# Substitutions in an antibody Fv against a Deinococcus cupin domain-containing protein

The target is a cupin domain-containing protein from Deinococcus.

Target sequence: MPKPEFKVVSAHAFIPPPLPATVQVEQDVLDLPAGICTGFHHHGGSGIETVLTGEVIVETRATATTPASSKTYKAGEAYVYPAGDVHNFCNMTTLPASYTAVLLLPNGAAPTTPDE

Starting Fv, with the heavy and light chains each numbered sequentially: VH: EVQLVQSGAEVKKPGSSVKVSCKASGYTDTGIFMHWVRQAPGQGLEWIGYIDIGSGKTKYAQKFQGRVTLTSDKSTSTAYMELSSLRSEDTAVYYCARLDWYYTAMDVWGQGTTVTVSS VL: DIQMTQSPSSLSASVGDRVTITCRASEHIQFALSWYQQKPGKVPKLLIYNAKFPYEGVPSRFSGSGSGTDFTLTISSLQPEDVATYYCQHRFSGVRTFGQGTRLEIK

Backbone model:
Amino acid sequence: MPKPEFKVVSAHAFIPPPLPATVQVEQDVLDLPAGICTGFHHHGGSGIETVLTGEVIVETRATATTPASSKTYKAGEAYVYPAGDVHNFCNMTTLPASYTAVLLLPNGAAPTTPDE
Amino acid sequence: EVQLVQSGAEVKKPGSSVKVSCKASGYTDTGIFMHWVRQAPGQGLEWIGYIDIGSGKTKYAQKFQGRVTLTSDKSTSTAYMELSSLRSEDTAVYYCARLDWYYTAMDVWGQGTTVTVSS
Amino acid sequence: DIQMTQSPSSLSASVGDRVTITCRASEHIQFALSWYQQKPGKVPKLLIYNAKFPYEGVPSRFSGSGSGTDFTLTISSLQPEDVATYYCQHRFSGVRTFGQGTRLEIK
């Protein structure tokens, strides 16, 4: 058996835009069943979502400067986004996926708003 | 169990407008995106646009831009489709359909409203 | 705009046949495609979402496949109740475009 050691499996960082003196930090752990999406939505704050198990496809809506896209994220990889980014997380596999989300929410910002 | 009930059949003259309603019942707290689709006699399905019933945000197919207006009444969970400057080619069955947000697909459809445009 | 082209426009088949209907997108749409069934005189019903996942209650003889531009709906063993027109629809760009439909009849 290999010798056990501590190691960093993945690490992610981002620089949010300037924040007010008080910010709510929300952390969620999400289960995404096979064949299911979150639905298109956006957040009132910037955030990072890291895949824990399985894999997730992130679909994004076109903006004035970027085309619509989709990209696969595997365990340990993360999607970082600004407030207002419209995205949809889909599990296109036959196995469950899970991921964590950390949101930096300015006062009064809605955590999640549905889109289409 | 979500149900969509549409208003009754309409007979209209060319140049007039029509307003079709679609009332949702059994709905929960998930977002309500109501899509509109039409089908002319013997023809295929044609997407018109959607409305977010809660916010009133809309998007229209290019073909209908400028002639269609989608509105909603959040308090009654009702969506409305108004089509103006009617022509005989607008004769069709008009459906509302709700988006199942998690399937990203239209899973519940109204019964359809027949609109006939004739002189 | 992304256009969806179905093939064939119509077909007749016998009960028990394997039936294949195709849908081609004018641009790459990844997996953003659904299939709908409309029986004569009825409202459309969702069959397949995200290219390959059957909606709840859809008989196992229905399956979807494909990605990118080329998609297929397959009925493994045609039944009399499958007489319908079948439509694909993309959802890639926030605009939703249907294919022109494929009318399926029993011989």

All structures and binding effects described here are computed predictions, not measurements.

## Step 1: light tyrosine 49 to histidine and light arginine 91 to tyrosine

Light Tyr49, a framework residue, hydrogen bonds to the backbone of target Gly35. Light Arg91, in CDR-L3, forms a salt bridge with target Glu59. Swapping in histidine and tyrosine is predicted to leave the Fv a much weaker binder.

Light His49 only grazes Gly35, and light Tyr91 rests against target Phe40 with no charge to offer Glu59. Losing both polar links probably explains the drop, though their shares cannot be separated. The starting design remains the current lead.

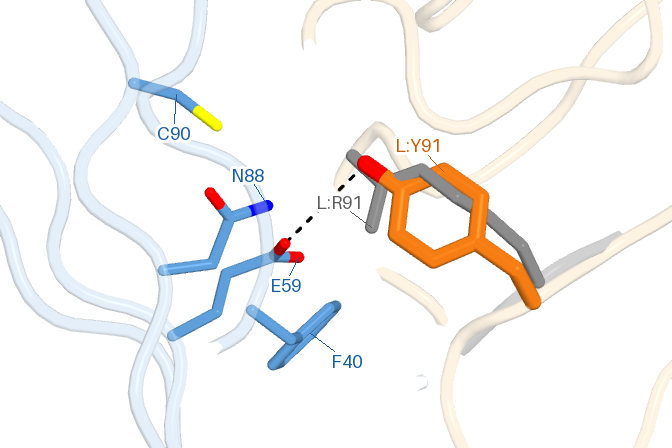
Light arginine 91 to tyrosine, with the old side chain in gray, the new one in orange, and target Phe40, Glu59, Asn88 and Cys90 in blue. Only one of the repeated predictions is pictured each time, with dashes for its possible hydrogen bonds; the text goes by what most predictions agree on, which may be fewer bonds.

## Step 2: light asparagine 50 to valine

Light Asn50, in CDR-L2, lies against target Met92. With valine here, the model expects binding to fall.

Light Val50 still meets Met92, but heavy Thr104 loses its contact with target Phe40. Although valine seems a natural partner for methionine, its branched shape may disturb the neighbouring CDR-H3 loop. The current lead keeps its asparagine.

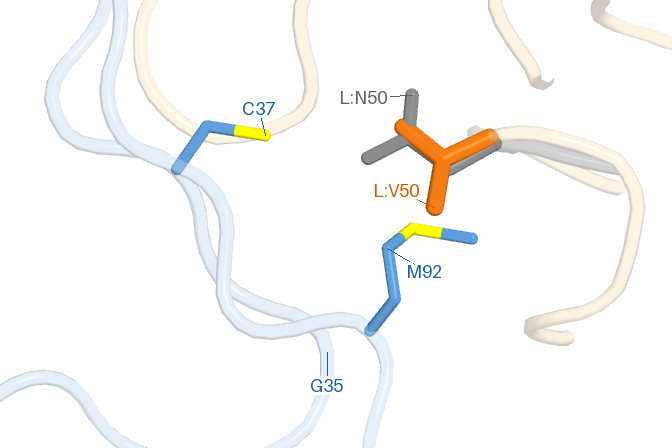
Light asparagine 50 to valine, with target Gly35, Cys37 and Met92.

## Step 3: heavy phenylalanine 33 to histidine and heavy leucine 99 to arginine

Heavy Phe33, in CDR-H1, covers Pro114, Asp115 and Glu116 at the end of the target chain. Heavy Leu99, in CDR-H3, also touches Glu116. Consider histidine and arginine in their places, which together are predicted to worsen binding greatly.

The model cannot place this variant on the target reliably, so its contacts offer no explanation. Arginine might seem suited to an acidic tail, but this site may depend on a snug nonpolar fit. Neither substitution is kept.

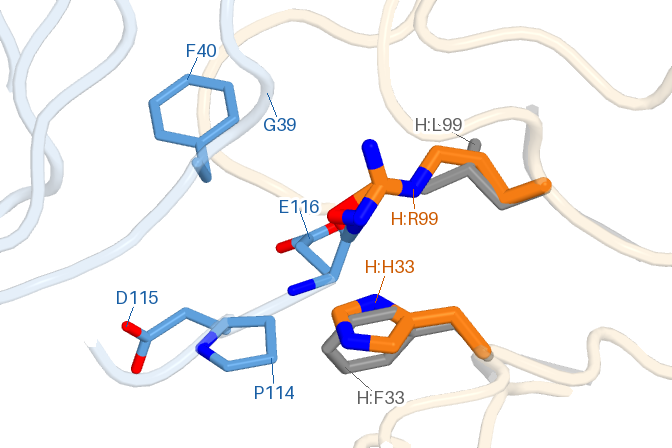
Heavy phenylalanine 33 to histidine and leucine 99 to arginine, with target Gly39, Phe40, Pro114, Asp115 and Glu116.

## Step 4: light serine 93 to aspartate

Light Ser93, in CDR-L3, makes only glancing contact with target Arg61. The predicted outcome for aspartate is a gain of affinity.

Light Asp93 hydrogen bonds to the backbone of target Ala62 and sits against target Ala68. The longer side chain apparently reaches a loop that serine could not hold. Its charge may also suit the nearby Arg61, although no salt bridge appears. This variant becomes the current lead.

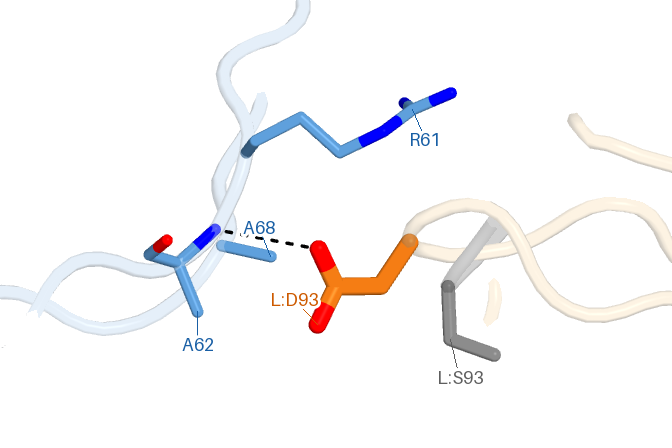
Light serine 93 to aspartate, with target Arg61, Ala62 and Ala68.

## Step 5: heavy leucine 99 to asparagine and light tyrosine 49 to arginine

Heavy Leu99 leans on target Glu116, while light Tyr49 bonds to the backbone of target Gly35. Swapping in asparagine and arginine is expected to make a weaker binder than the current lead.

Heavy Asn99 keeps the Glu116 contact and adds a hydrogen bond to it, and light Arg49 preserves the bond to Gly35. Elsewhere, however, light Arg96 comes close to the similarly charged target Arg61, and heavy Trp101 loses a hydrogen bond to the backbone of target Asp115. These indirect costs may outweigh the new bond. Both substitutions are dropped.

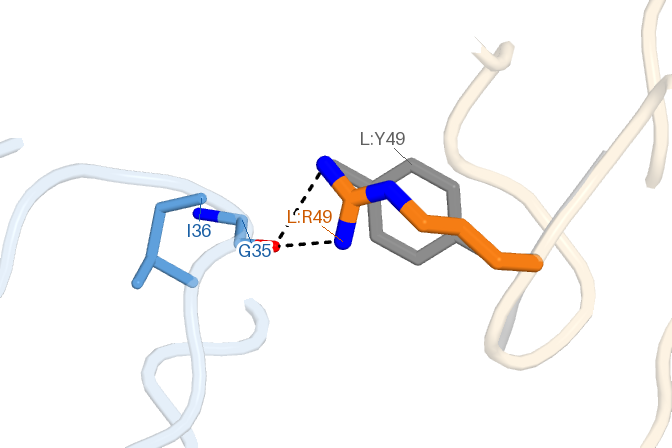
Light tyrosine 49 to arginine, with target Gly35 and Ile36.

## Step 6: light proline 54 to leucine

Light Pro54, in CDR-L2, has no lasting contact with the target. For leucine, the model expects binding to hold about level.

Light Leu54 also stays clear of the target, which probably explains why the change matters so little. The current lead retains proline.

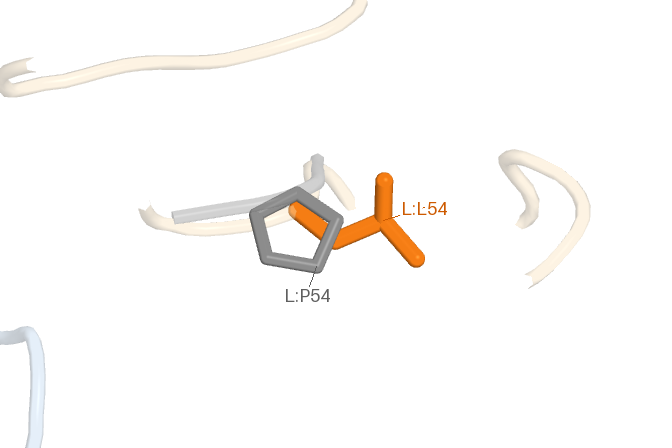
Light proline 54 to leucine, with no target residue near enough to be drawn.

## Step 7: light phenylalanine 31 to isoleucine and light lysine 52 to tryptophan

Light Phe31, in CDR-L1, spans target Ile57, Glu59, Cys90 and Met92. Light Lys52, in CDR-L2, lies along Met92 and hydrogen bonds to its backbone. Consider isoleucine and tryptophan here, a pair that sharply worsens modelled binding.

Light Ile31 retains the nonpolar partners but no longer reaches Glu59. Light Trp52 touches Met92 without the hydrogen bond. The loss of the broad ring, of the lysine's bond, or of both could be responsible. The current lead is unchanged.

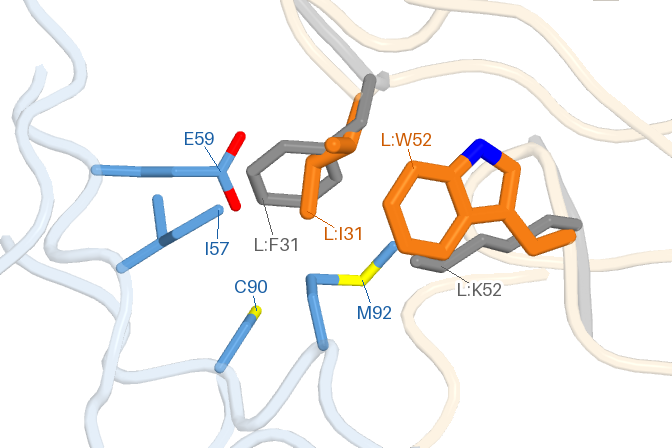
Light phenylalanine 31 to isoleucine and lysine 52 to tryptophan, with target Ile57, Glu59, Cys90 and Met92.

## Step 8: heavy threonine 30 to isoleucine and heavy tyrosine 50 to phenylalanine

Heavy Thr30, in CDR-H1, has no consistent target partner, and heavy Tyr50, in CDR-H2, presses against target Glu116. The predicted outcome for isoleucine and phenylalanine is essentially no change in affinity.

Heavy Ile30 stays off the interface, and heavy Phe50 maintains the Glu116 contact. This suggests that the ring does most of the tyrosine's work in the current lead. Neither substitution is carried forward.

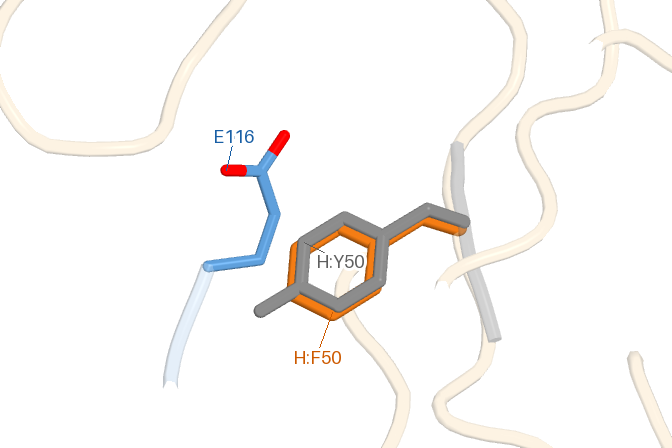
Heavy tyrosine 50 to phenylalanine, with target Glu116.

## Step 9: heavy tryptophan 101 to lysine and heavy tyrosine 102 to glutamine

In CDR-H3, heavy Trp101 contacts target Gly39, Phe40 and Pro114 and hydrogen bonds to the backbones of target Phe40 and Asp115. Heavy Tyr102 touches target Thr38 and shares a backbone-to-backbone hydrogen bond with target Cys37. Swapping in lysine and glutamine is predicted to leave the Fv a stronger binder.

Heavy Lys101 merely brushes target Cys37, Thr38, Gly39 and Pro114. Heavy Gln102 keeps the backbone bond and now meets target Ile36, while heavy Thr104 gains a hydrogen bond to target Asn88. With so much tryptophan contact gone, the contacts explain the gain poorly, though a positive charge near the target's acidic tail may help. Both substitutions enter the current lead.

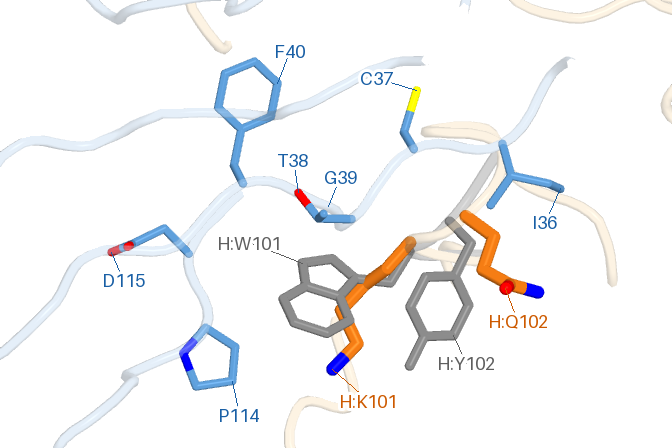
Heavy tryptophan 101 to lysine and tyrosine 102 to glutamine, with target Ile36 through Phe40, Pro114 and Asp115.

## Step 10: heavy lysine 101 to arginine and heavy tyrosine 103 to lysine

Heavy Lys101 sits loosely by target Cys37 through Gly39 and Pro114. Heavy Tyr103, in the same loop, rests on target Ile36. For arginine and lysine respectively, the model expects binding to rise.

Heavy Arg101 settles against Gly39 and Pro114 and hydrogen bonds to the backbone of target Phe40. Heavy Lys103 hardly reaches Ile36, and the bond from heavy Thr104 to target Asn88 disappears. Arginine's flat, charged end plausibly restores part of the tryptophan's fit, but its effect is not isolated from that of heavy Lys103. The current lead takes both.

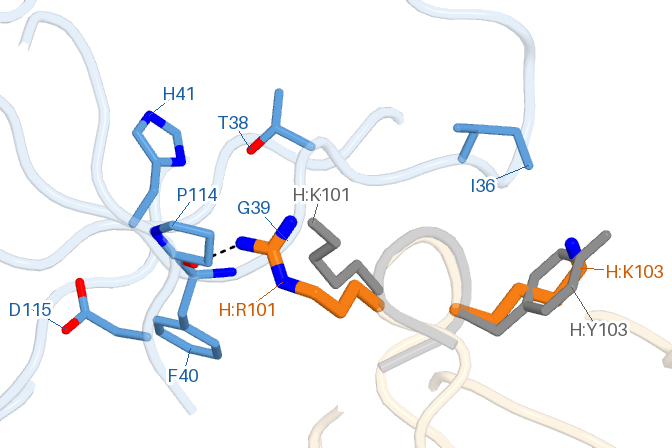
Heavy lysine 101 to arginine and tyrosine 103 to lysine, with target residues including Ile36, Gly39, Phe40 and Pro114.

## Step 11: heavy histidine 35 to asparagine and light phenylalanine 53 to glycine

Heavy His35, in CDR-H1, touches and hydrogen bonds to target Glu116. Light Phe53, in CDR-L2, covers target Gly35 and Met92. Consider the smaller asparagine and glycine, which together are expected to worsen binding.

Neither new residue stays in contact with the target, and light Lys52 loses both its packing and its hydrogen bond at Met92. Trimming these side chains seems to loosen two separate patches, either of which could account for the decline. The current lead stands.

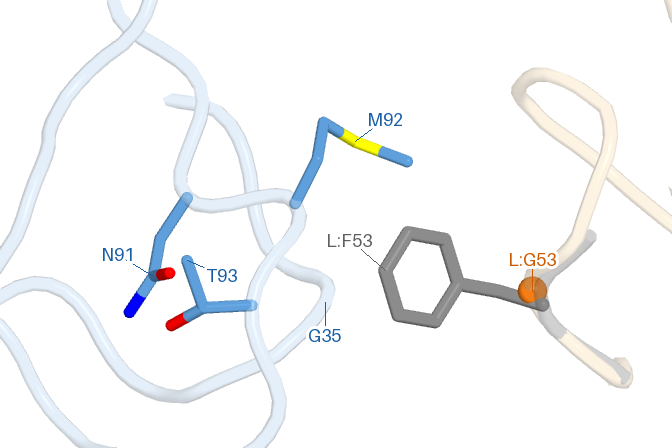
Light phenylalanine 53 to glycine, with target Gly35, Asn91, Met92 and Thr93.

## Step 12: heavy threonine 104 to isoleucine

Heavy Thr104, in CDR-H3, sits against target Phe40. The predicted outcome for isoleucine is about the same affinity.

Heavy Ile104 reaches target Cys37 as well as Phe40, and heavy Arg101 gains a backbone-to-backbone hydrogen bond with target Gly39. Why these additions bring no clear benefit is not evident from the contacts. Threonine stays in the current lead.

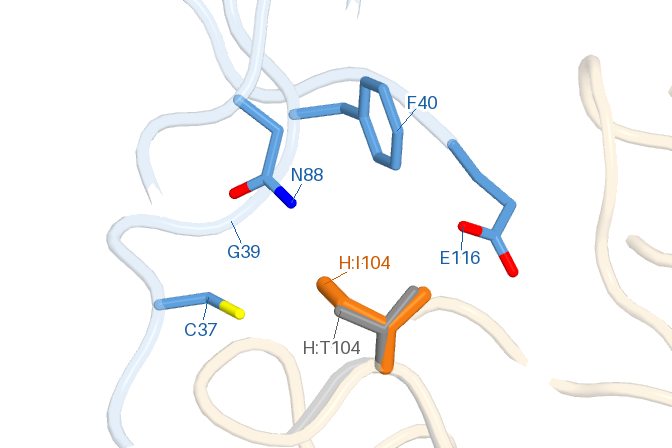
Heavy threonine 104 to isoleucine, with target Cys37, Gly39, Phe40, Asn88 and Glu116.

## Step 13: heavy phenylalanine 33 to isoleucine and light phenylalanine 53 to threonine

Heavy Phe33 lies across target Pro114, Asp115 and Glu116, and light Phe53 across target Gly35 and Met92. Swapping in isoleucine and threonine is predicted to give a weaker binder.

Heavy Ile33 holds only Glu116, light Thr53 just skims Gly35, and heavy His35 loses its hydrogen bond and packing with Glu116. Small branched side chains probably cannot cover what the rings did, though neither position is tested alone. Both phenylalanines are retained.

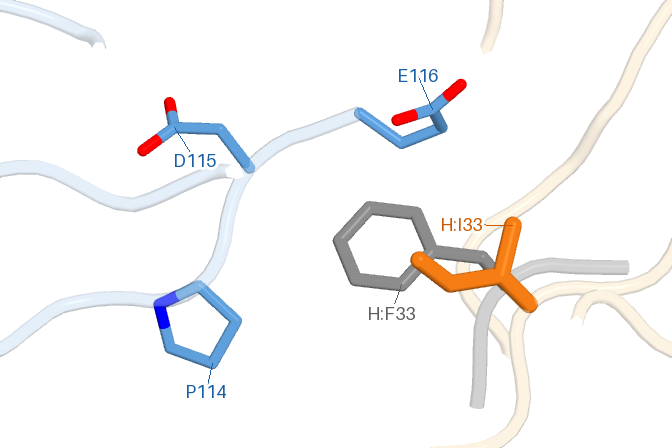
Heavy phenylalanine 33 to isoleucine, with target Pro114, Asp115 and Glu116.

## Step 14: heavy glutamine 102 to methionine

Heavy Gln102 contacts target Ile36, and its backbone hydrogen bonds to that of target Cys37. For methionine, the model expects binding to hold roughly steady.

Heavy Met102 makes the same interactions. The backbone bond persists with tyrosine, glutamine and methionine, so this position probably works largely through its main chain. The current lead keeps glutamine.

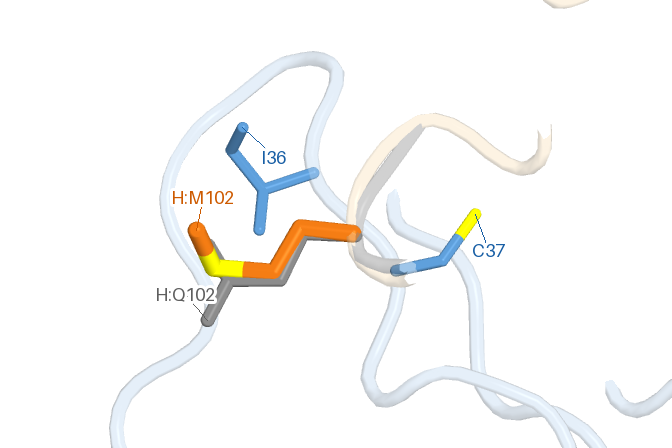
Heavy glutamine 102 to methionine, with target Ile36 and Cys37.

## The substitutions carried forward

The best design overall is the lead from step 10. Relative to the start, it carries light serine 93 to aspartate, heavy tryptophan 101 to arginine, heavy tyrosine 102 to glutamine and heavy tyrosine 103 to lysine.

Final sequence: VH: EVQLVQSGAEVKKPGSSVKVSCKASGYTDTGIFMHWVRQAPGQGLEWIGYIDIGSGKTKYAQKFQGRVTLTSDKSTSTAYMELSSLRSEDTAVYYCARLDRQKTAMDVWGQGTTVTVSS VL: DIQMTQSPSSLSASVGDRVTITCRASEHIQFALSWYQQKPGKVPKLLIYNAKFPYEGVPSRFSGSGSGTDFTLTISSLQPEDVATYYCQHRFDGVRTFGQGTRLEIK

It is predicted to bind far better than the starting design, and its interface is modelled with confidence. That interface also shows a salt bridge from heavy Lys57 to target Asp115 and a hydrogen bond from heavy Tyr50 to the backbone of target Glu116.

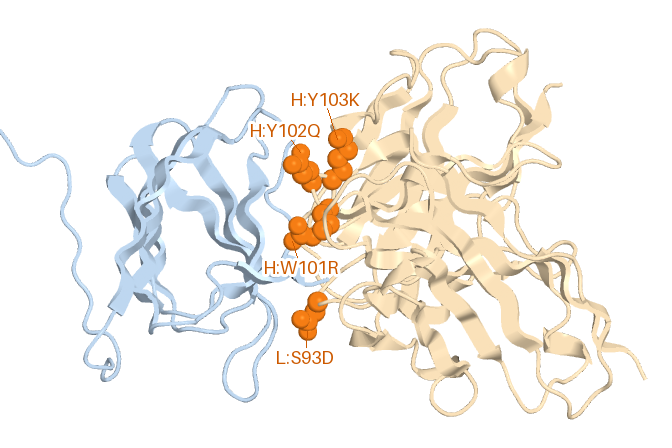
The whole final complex, with the target in pale blue, the binder in pale orange and the side chains that differ from the start as orange spheres.

## What this target wants from a binder

At the target's acidic tail, the predictions favor nonpolar support from heavy Phe33, heavy Leu99 and an aromatic ring at heavy position 50. Heavy His35, heavy Lys57 and light Arg96 supply the polar partners. Along the target loop from Gly35 to Phe40, they favor heavy Arg101 together with heavy Lys103, and a backbone bond from heavy position 102. Glutamine or methionine serves there, as does threonine or isoleucine at heavy position 104.

On the light chain, the favored arrangement surrounds target Met92 with the rings of light Phe31 and Phe53 and the polar light Asn50 and Lys52. Light Tyr49 bonds to target Gly35, light Arg91 pairs with target Glu59, and light Asp93 reaches the backbone of target Ala62. That aspartate is the only predicted gain traced to a single substitution.

The predictions argue against valine at light position 50. Less directly, because the evidence comes from paired substitutions, they discourage shrinking the phenylalanines at heavy 33, light 31 and light 53, making heavy position 99 polar, or giving up the polar links of heavy His35 and light Tyr49, Lys52 and Arg91. An added contact does not by itself improve predicted binding, so each substitution is best judged along with its effects on the rest of the interface.